Mutating an antibody Fv against a DUF3310 domain-containing protein

Target sequence: MGSFPLPDEDEVNHPSHYTSHPSGVECIQVTEHMNFNLGNSVKYLWRAGLKGEDTSIQDLQKAVWYIEREIQRLGGSVD

Starting VH and VL, each numbered sequentially along its chain: VH: DVQLQESGPSLVKPSQTLSLTCSVTGDSLTRNAFSWIRKFPGNRLEYMGYVNYRGYADYNPSLKSRISITRDTSKNQYYLDLNSVTTEDTATYYCANFSLAYWGQGTLVTVSA VL: DIVLTQSPATLSVTPGNSVSLSCRASQSVLKDLHWYQQKSHESPRLLIKAASTLMSGIPSRFSGSGSGTDFTLSINSVETEDFGMYFCQQSGGENWTFGGGTKLEIK

Structure prediction before any mutation:
């Protein structure tokens, strides 16, 4: 029985195109060339830098979640 | 080397719960994620889901209402429970690591009245 | 879900000849496409990971190529031990899927 936070549906409530990056690059332009795990990792790092500080820790935790999933998908260990 | 071995009943009646165990040696459930896969008659393979190193499980959406994958890290075992089975759940069930590089031998489970 | 379509469904070959097996994905999986062999009464065996990386212990007559949606497994000079089922599998999407398989049989 898991006791840690699961990835949630924040993308439904806060679409990535809603927040523009100061560089002029849209997140989807980068993530559309990535697999599911890497794309989500970048998306949450992208959001953490552009949203208010109150949500940054949660976004960082979600990014770490997908980074660790990708490490394991490739056969690595997260420790 | 990593070794995985399935165990459990080979015959289950319709409407019952199919329950299988995977015993893992040479790797740890607290460090890596592990999967269940099944192969139907006619050579169709289906990825069922996994449990990760923190104990979180996620599932194929087609099974989400009926499936549970759990673990016991003290025994280095993880489990498949599939509820409300029908004859369409007859398949060979495999445990595997998350990268699908290491597979168990497989166990045939027949669902029949 | 990402559908993987393998062709042909059955491939008959005389040992010593070379063959190519196709896997096509309904959307790009980049290089996250893997090839398995399964002989009768055995578990699947990973041959090629990430489209082209040959696994340790797999004979060099096996090779993989492709990216995006079109992938090929090649077997140079087929040996009698190579007969069996071959599956592709993608791990690039949220939900992982397998192809329907190609049966390699003696001609």
């Amino acid at each position: 029985m898991g006791s840690f936070p699961l990835p949630d549906e924040d993308e439904v409530n806060h679409p990535s195109h809603y927040t523009s990056h100061p560089s002029g690059v849209e997140c989807i332009q980068v993530t559309e060339h990535m697999n599911f795990n890497l794309g989500n990792s970048v998306k949450y790092l992208w959001r953490a830098g552009l949203k208010g500080e109150d949500t940054s820790i949660q976004d960082l935790q979600k990014a770490v979640w997908y980074i660790e999933r990708e490490i394991q998908r490739l056969g690595g260990s997260v420790d | 080397d990593v070794q995985l071995q399935e165990s459990g009943p080979s015959l289950v009646k319709p409407s019952q719960t199919l329950s299988l165990t995977c015993s893992v040696t040479g790797d740890s459930l607290t460090r890596n994620a592990f999967s269940w896969i099944r192969k139907f008659p006619g050579n169709r393979l289906e990825y069922m889901g996994y449990v990760n190193y923190r104990g979180y499980a996620d599932y194929n959406p087609s099974l989400k209402s009926r499936i549970s994958i759990t673990r016991d890290t003290s025994k280095n075992q993880y489990y498949l429970d599939l509820n409300s089975v029908t004859t369409e759940d007859t398949a060979t069930y495999y445990c595997a690591n998350f990268s699908l590089a290491y597979w168990g031998q497989g166990t045939l489970v027949t669902v029949s009245a | 879900d990402i559908v993987l379509t393998q062709s042909p469904a059955t491939l008959s070959v005389t040992p010593g000849n070379s063959v190519s097996l196709s896997c096509r994905a309904s959307q790009s999986v980049l290089k996250d496409l893997h090839w398995y062999q399964q002989k009768s009464h055995e578990s699947p065996r990973l041959l090629i990971k990430a489209a082209s990386t040959l696994m340790s212990g797999i004979p060099s007559r096996f090779s993989g190529s492709g990216s995006g949606t079109d992938f090929t497994l090649s077997i140079n000079s087929v040996e009698t031990e190579d007969f069996g089922m071959y599956f592709c599998q993608q791990s690039g999407g949220e939900n992982w899927t397998f192809g329907g398989g190609t049966k390699l049989e003696i001609k």

All structures and binding effects here are computed predictions, not measurements.

1. Q: Does Y to R at VH position 53, with E to Q at VL position 94, improve binding?

A: Yes, an improvement is predicted. In CDR-H2, R53 turns a hydrogen bond with target E68 into a salt bridge and still rests against target V78. In CDR-L3, Q94 lies against target F36 as the glutamate did. The new charge pair plausibly helps, though neither mutation is tested alone. Both enter the working design.

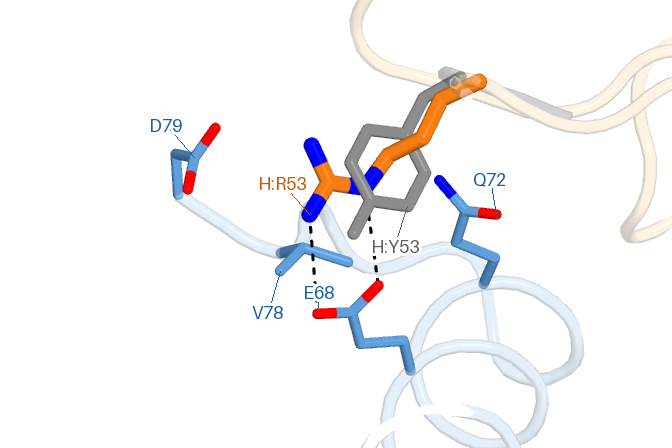
Y to R at VH position 53, with the old side chain gray, the new one orange, and target E68, Q72, V78 and D79 blue. Dashes in these pictures mark polar contacts in a single prediction; some don't hold up in repeat predictions, and the text doesn't count them.

2. Q: Does a candidate with D to Q at VL position 32 and H to Y at VL position 34 retain less affinity than the working design?

A: Yes, far less is predicted. In CDR-L1, D32 hydrogen-bonds to target N35 and forms a salt bridge with target R73, whereas neutral Q32 only grazes them. Y34 gains a hydrogen bond to R73, apparently a poor substitute for charge pairing.

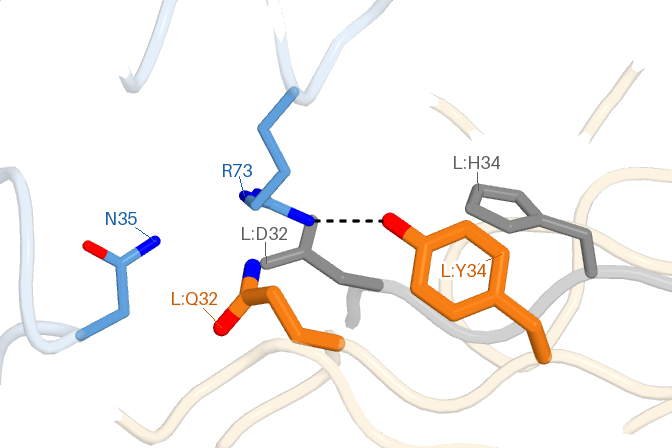
D to Q at VL position 32 and H to Y at VL position 34, with target N35 and R73.

3. Q: Does binding rise after D to Y at VL position 32?

A: No, predicted binding falls sharply. The candidate cannot be placed reliably, so its contacts are unknown, but losing the negative charge beside target R73 is a likely cause.

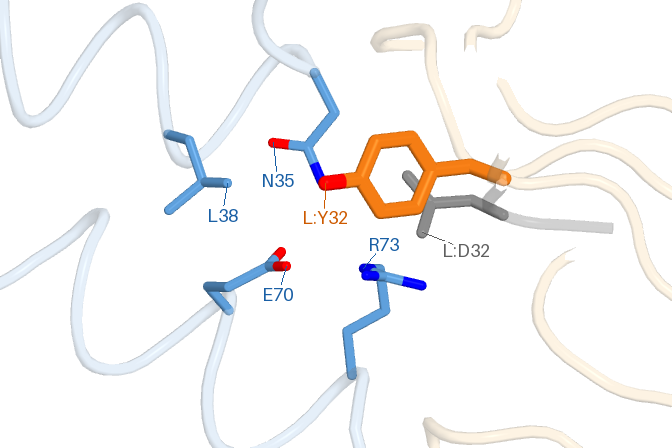
D to Y at VL position 32, with target N35, L38, E70 and R73.

4. Q: How would you describe the impact of R to K at VH position 54 with G to W at VL position 93?

A: Strongly negative, by prediction. VH R54 pairs with target E68, and VL G93 brushes target F36. Lysine has a shorter reach and tryptophan may crowd CDR-L3, but without a dependable structure these remain guesses.

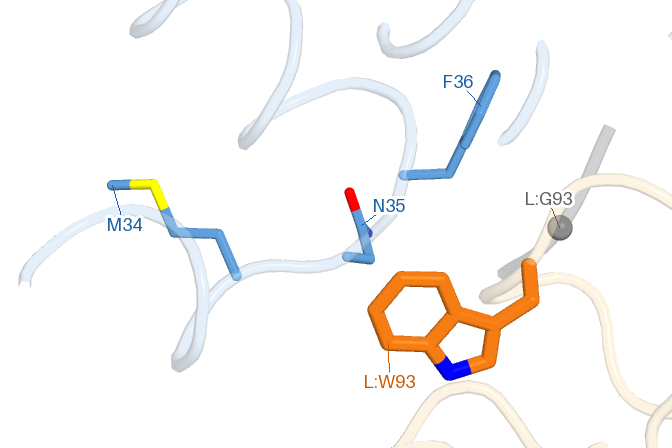
G to W at VL position 93, with target M34, N35 and F36.

5. Q: Is the effect of S to D at VL position 91 positive, negative or null?

A: Negative, with a large computed loss. S91 in CDR-L3 sits against target R73 and hydrogen-bonds to it. An acid there sounds attractive, yet no trustworthy pose emerges. Perhaps there is no room for another carboxylate where VL D32 already engages that arginine.

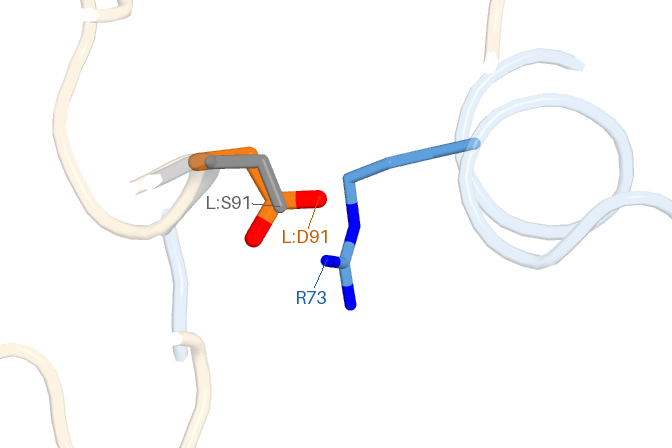
S to D at VL position 91, overlaid on the earlier design's pose, with target R73.

6. Q: Does Y to E at VH position 50, with S to K at VH position 99, weaken or strengthen the grip?

A: It greatly weakens the predicted grip. In CDR-H2, Y50 both leans on target R69 and hydrogen-bonds to it. E50 forms a salt bridge there instead, as does VH D58, and VH R53 gains contact with target Q72. K99 in CDR-H3 makes little contact, like the serine, but brings positive charge near target R73, against which VL D32 no longer packs. Either mutation could be responsible.

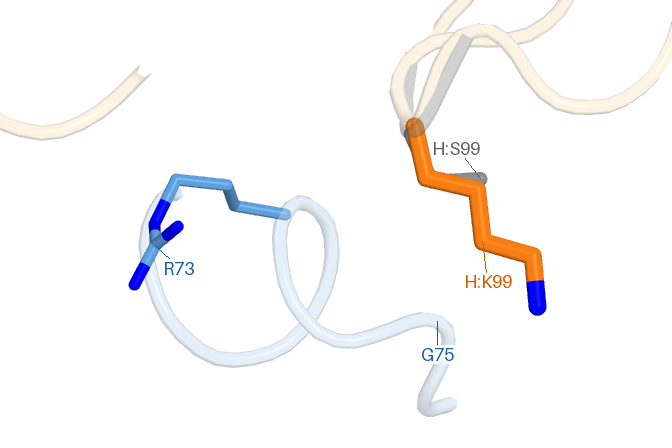
S to K at VH position 99, with the old binder overlaid on the new pose beside target R73 and G75.

7. Q: Is A to Q at VH position 33, with K to W at VL position 49, an improvement?

A: No, a large regression is predicted. A33 in CDR-H1 scarcely reaches target Q72, and framework K49 just skims target L74. The larger replacements may not fit, but the modelled complex is too uncertain to say.

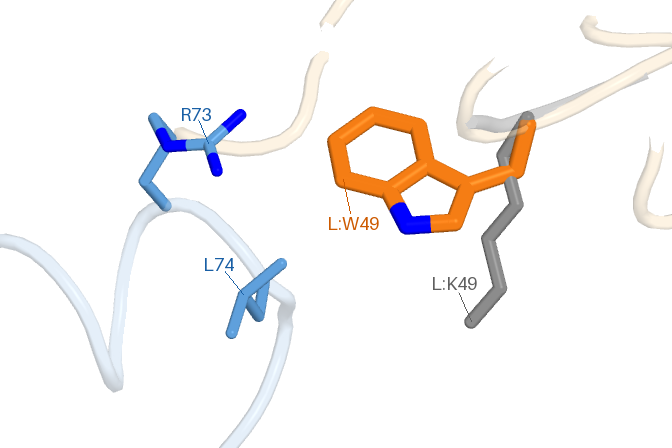
K to W at VL position 49, overlaid on the earlier design's pose, with target R73 and L74.

8. Q: Does Y to Q at VH position 50 leave less affinity than the working design has?

A: Yes, much less is expected. Glutamine hardly meets target R69, giving up both the hydrogen bond and the packing. This single mutation suggests that tyrosine's reach and flat ring matter here.

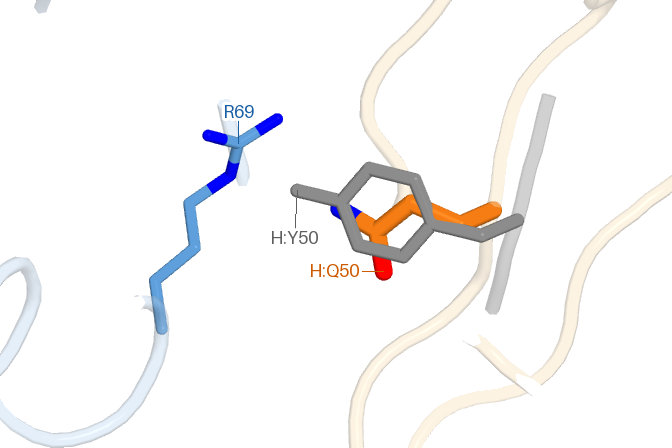
Y to Q at VH position 50, with target R69.

9. Q: Does binding rise after W to Y at VL position 96?

A: Yes, predicted binding rises. W96 in CDR-L3 presses against target R73, while Y96 only brushes it. Backbone hydrogen bonds appear between VH A33 and target Q72 and between VL Q94 and target R69, while that between VH R31 and Q72 disappears. The smaller ring may let the loops settle more favorably. Y96 joins the working design.

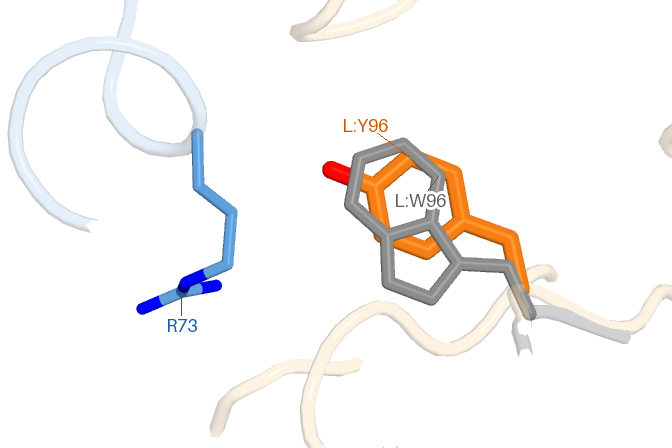
W to Y at VL position 96, with the old binder overlaid on the new pose beside target R73.

10. Q: What is the impact of K to S at VL position 31 with D to Y at VL position 32?

A: Strongly negative, the prediction says. Neither residue at position 31 makes lasting contact. Y32 touches target N35 and R73 and keeps the N35 hydrogen bond, but the salt bridge is gone. VH N32 and A33 also lose their hydrogen bonds to target Q72, although A33 now rests against it. These polar losses probably outweigh the added packing.

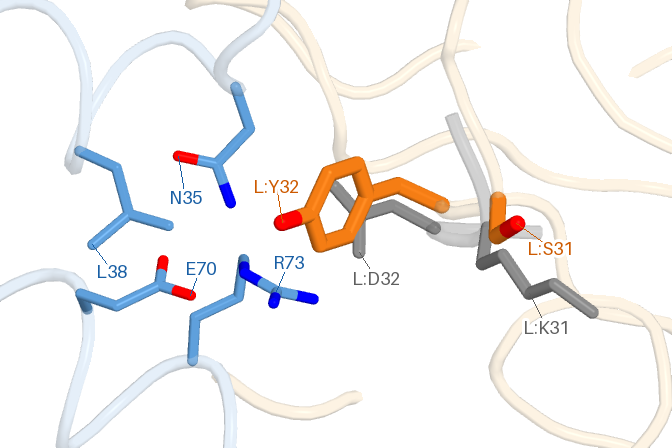
K to S at VL position 31 and D to Y at VL position 32, with target N35, L38, E70 and R73.

11. Q: With VL Y96 in place, is the effect of S to D at VL position 91 positive, negative or null?

A: Negative, and again by a wide computed margin. No reliable pose shows what replaces serine's hydrogen bond to target R73. A smaller ring at position 96 evidently does not make aspartate acceptable.

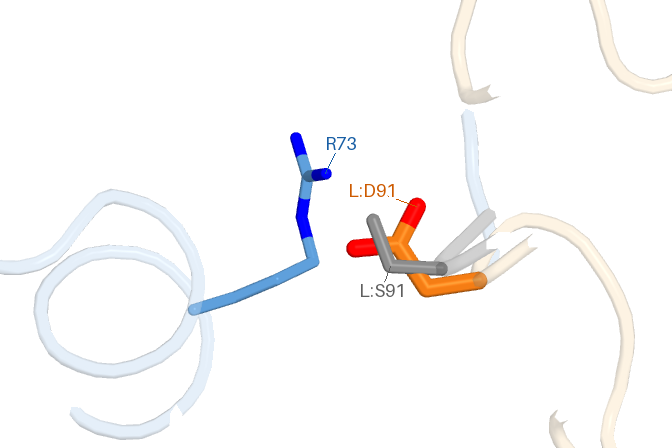
S to D at VL position 91, overlaid on the earlier design's pose, with target R73.

12. Q: In this same working design, does D to Y at VL position 32 alone weaken or strengthen the grip?

A: It severely weakens the modelled grip. The ring lies against target N35 and R73 without aspartate's polar bonds. VL L30 loses contact with N35, and VH N32 and A33 lose their hydrogen bonds to target Q72. Tyrosine is thus enough for a large loss without any mutation at position 31.

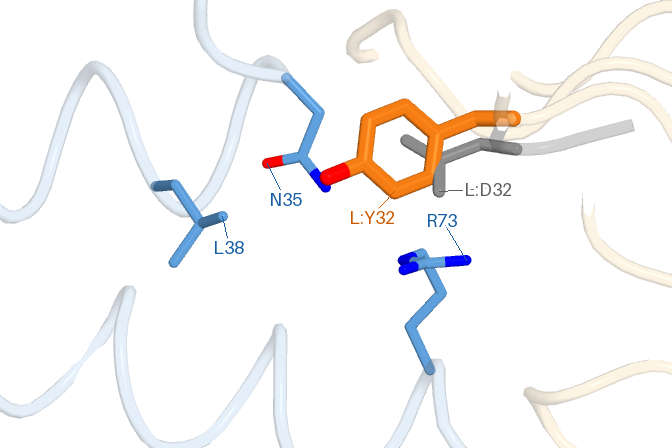
D to Y at VL position 32, with target N35, L38 and R73.

13. Q: Does Y to I at VH position 56, with F to H at VH position 98, improve binding?

A: No, a major regression is predicted. Y56 in CDR-H2 covers target L6 and W65, while isoleucine merely grazes W65. F98 in CDR-H3 spans target R69, Q72 and R73, and histidine loses R69. VL Y96 gains packing on R73, but the VH N32 and A33 hydrogen bonds to Q72 vanish. Reduced aromatic surface at either site could explain the result.

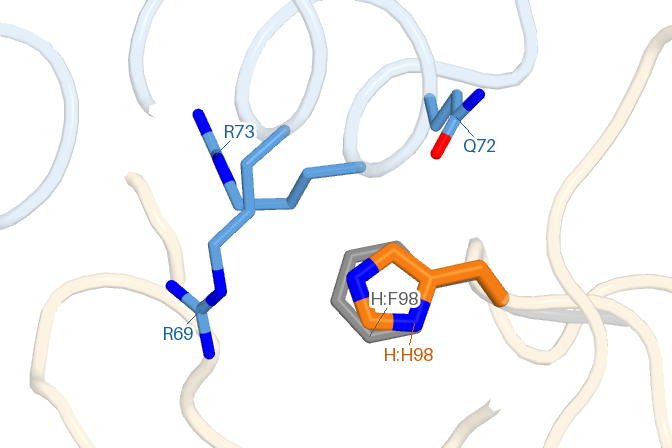
F to H at VH position 98, with target R69, Q72 and R73.

14. Q: Does the candidate with Q to F at VL position 94 retain less affinity?

A: Yes, far less is predicted. F94 keeps the contact with target F36 and the backbone hydrogen bond to target R69, but the binder shifts and VL L30 loses its packing against target N35. Accommodating the ring may disturb the wider fit.

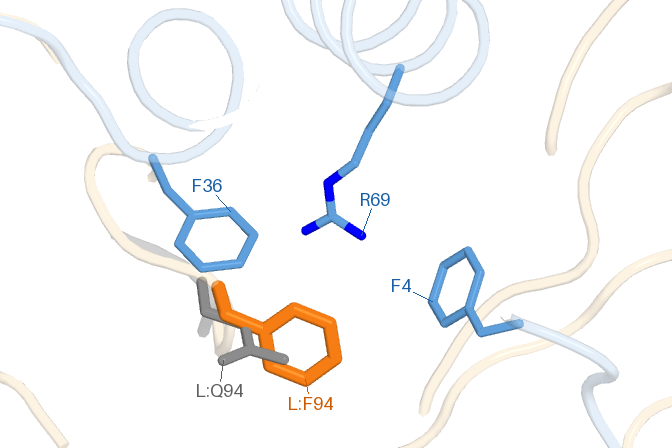
Q to F at VL position 94, with target F4, F36 and R69.

15. Q: Does binding rise after Q to V at VL position 94?

A: No, computed binding falls, though less than with phenylalanine. Valine keeps the same interactions with target F36 and R69, so the contacts do not explain the drop. The position may prefer a flexible, polar side chain.

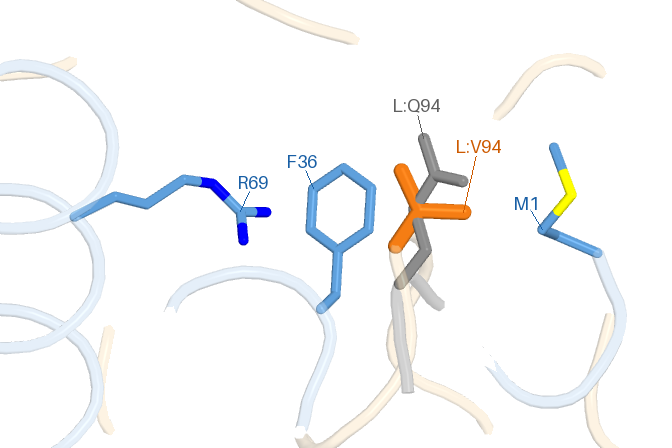
Q to V at VL position 94, with target M1, F36 and R69.

16. Q: How would you describe the impact of Y to D at VH position 50 with D to S at VL position 32?

A: Negative, by prediction. Salt bridges from VH D50 and D58 replace tyrosine's contacts with target R69, while VL Q94 loses its backbone hydrogen bond there. VL S32 hydrogen-bonds to target R73 but gives up the charge pair and the bond to target N35. The new interactions seem to compensate only partly, and the mutations cannot be judged separately.

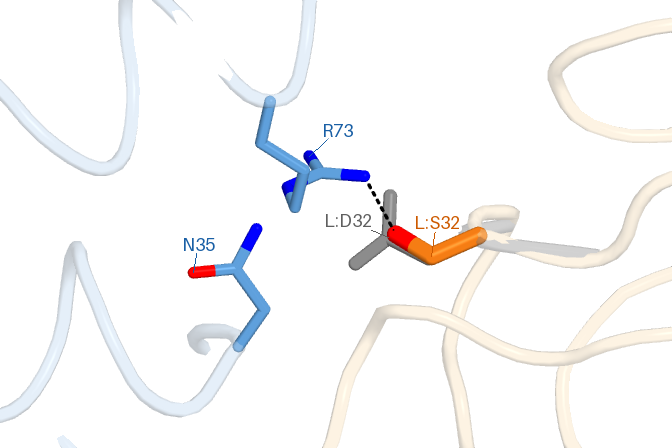
D to S at VL position 32, with target N35 and R73.

17. Q: Is the effect of N to Q at VH position 32, with G to D at VL position 92, positive, negative or null?

A: The predicted effect is negative. N32 in CDR-H1 hydrogen-bonds to target Q72 and S77, whereas the longer glutamine bonds to the backbone of target G76. VL D92 keeps glycine's main-chain bond with target F36 and adds contact with target N35, but VL D32 loses packing on target R73. Either mutation may carry the cost.

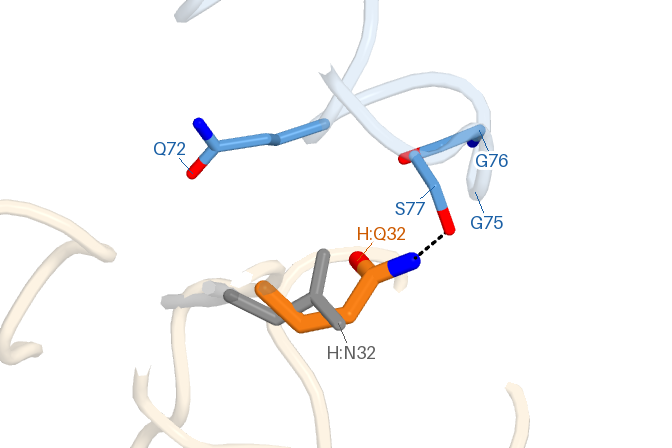
N to Q at VH position 32, with target Q72, G75, G76 and S77.

The best design is candidate 9, carrying Y to R at VH position 53, E to Q at VL position 94 and W to Y at VL position 96. It is predicted to bind far better than the start, with moderate confidence in the modelled interface.

Final sequences: VH: DVQLQESGPSLVKPSQTLSLTCSVTGDSLTRNAFSWIRKFPGNRLEYMGYVNRRGYADYNPSLKSRISITRDTSKNQYYLDLNSVTTEDTATYYCANFSLAYWGQGTLVTVSA VL: DIVLTQSPATLSVTPGNSVSLSCRASQSVLKDLHWYQQKSHESPRLLIKAASTLMSGIPSRFSGSGSGTDFTLSINSVETEDFGMYFCQQSGGQNYTFGGGTKLEIK

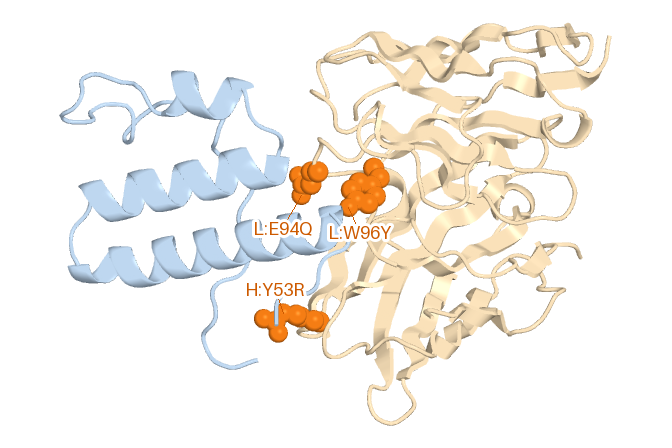
The final complex, with the target pale blue, the binder pale orange and the mutated side chains as orange spheres.

What does this target want from a binder? The predictions favor a close fit around its helical E68, R69, Q72 and R73. Target R73 is best served by an acidic D32 and a small, hydrogen-bonding S91 in VL, and target R69 by the ring and hydroxyl of VH Y50. The favored design also sets VH R53 and R54 against target E68, the short amide of VH N32 against target Q72 and S77, and aromatic VH Y56 and F98 along the helix, although these positions are tested only in paired mutations. In VL, L30 and the G92 backbone hold the target's H33 to F36 stretch, polar Q94 is preferred to phenylalanine or valine, and tyrosine is preferred to tryptophan at position 96.

The predictions argue against replacing VL D32 or VH Y50, placing aspartate at VL position 91, or making VL position 94 hydrophobic. They also caution against adding acids simply because the target offers arginines: candidates that gain salt bridges to R69 while giving up existing contacts fare worse.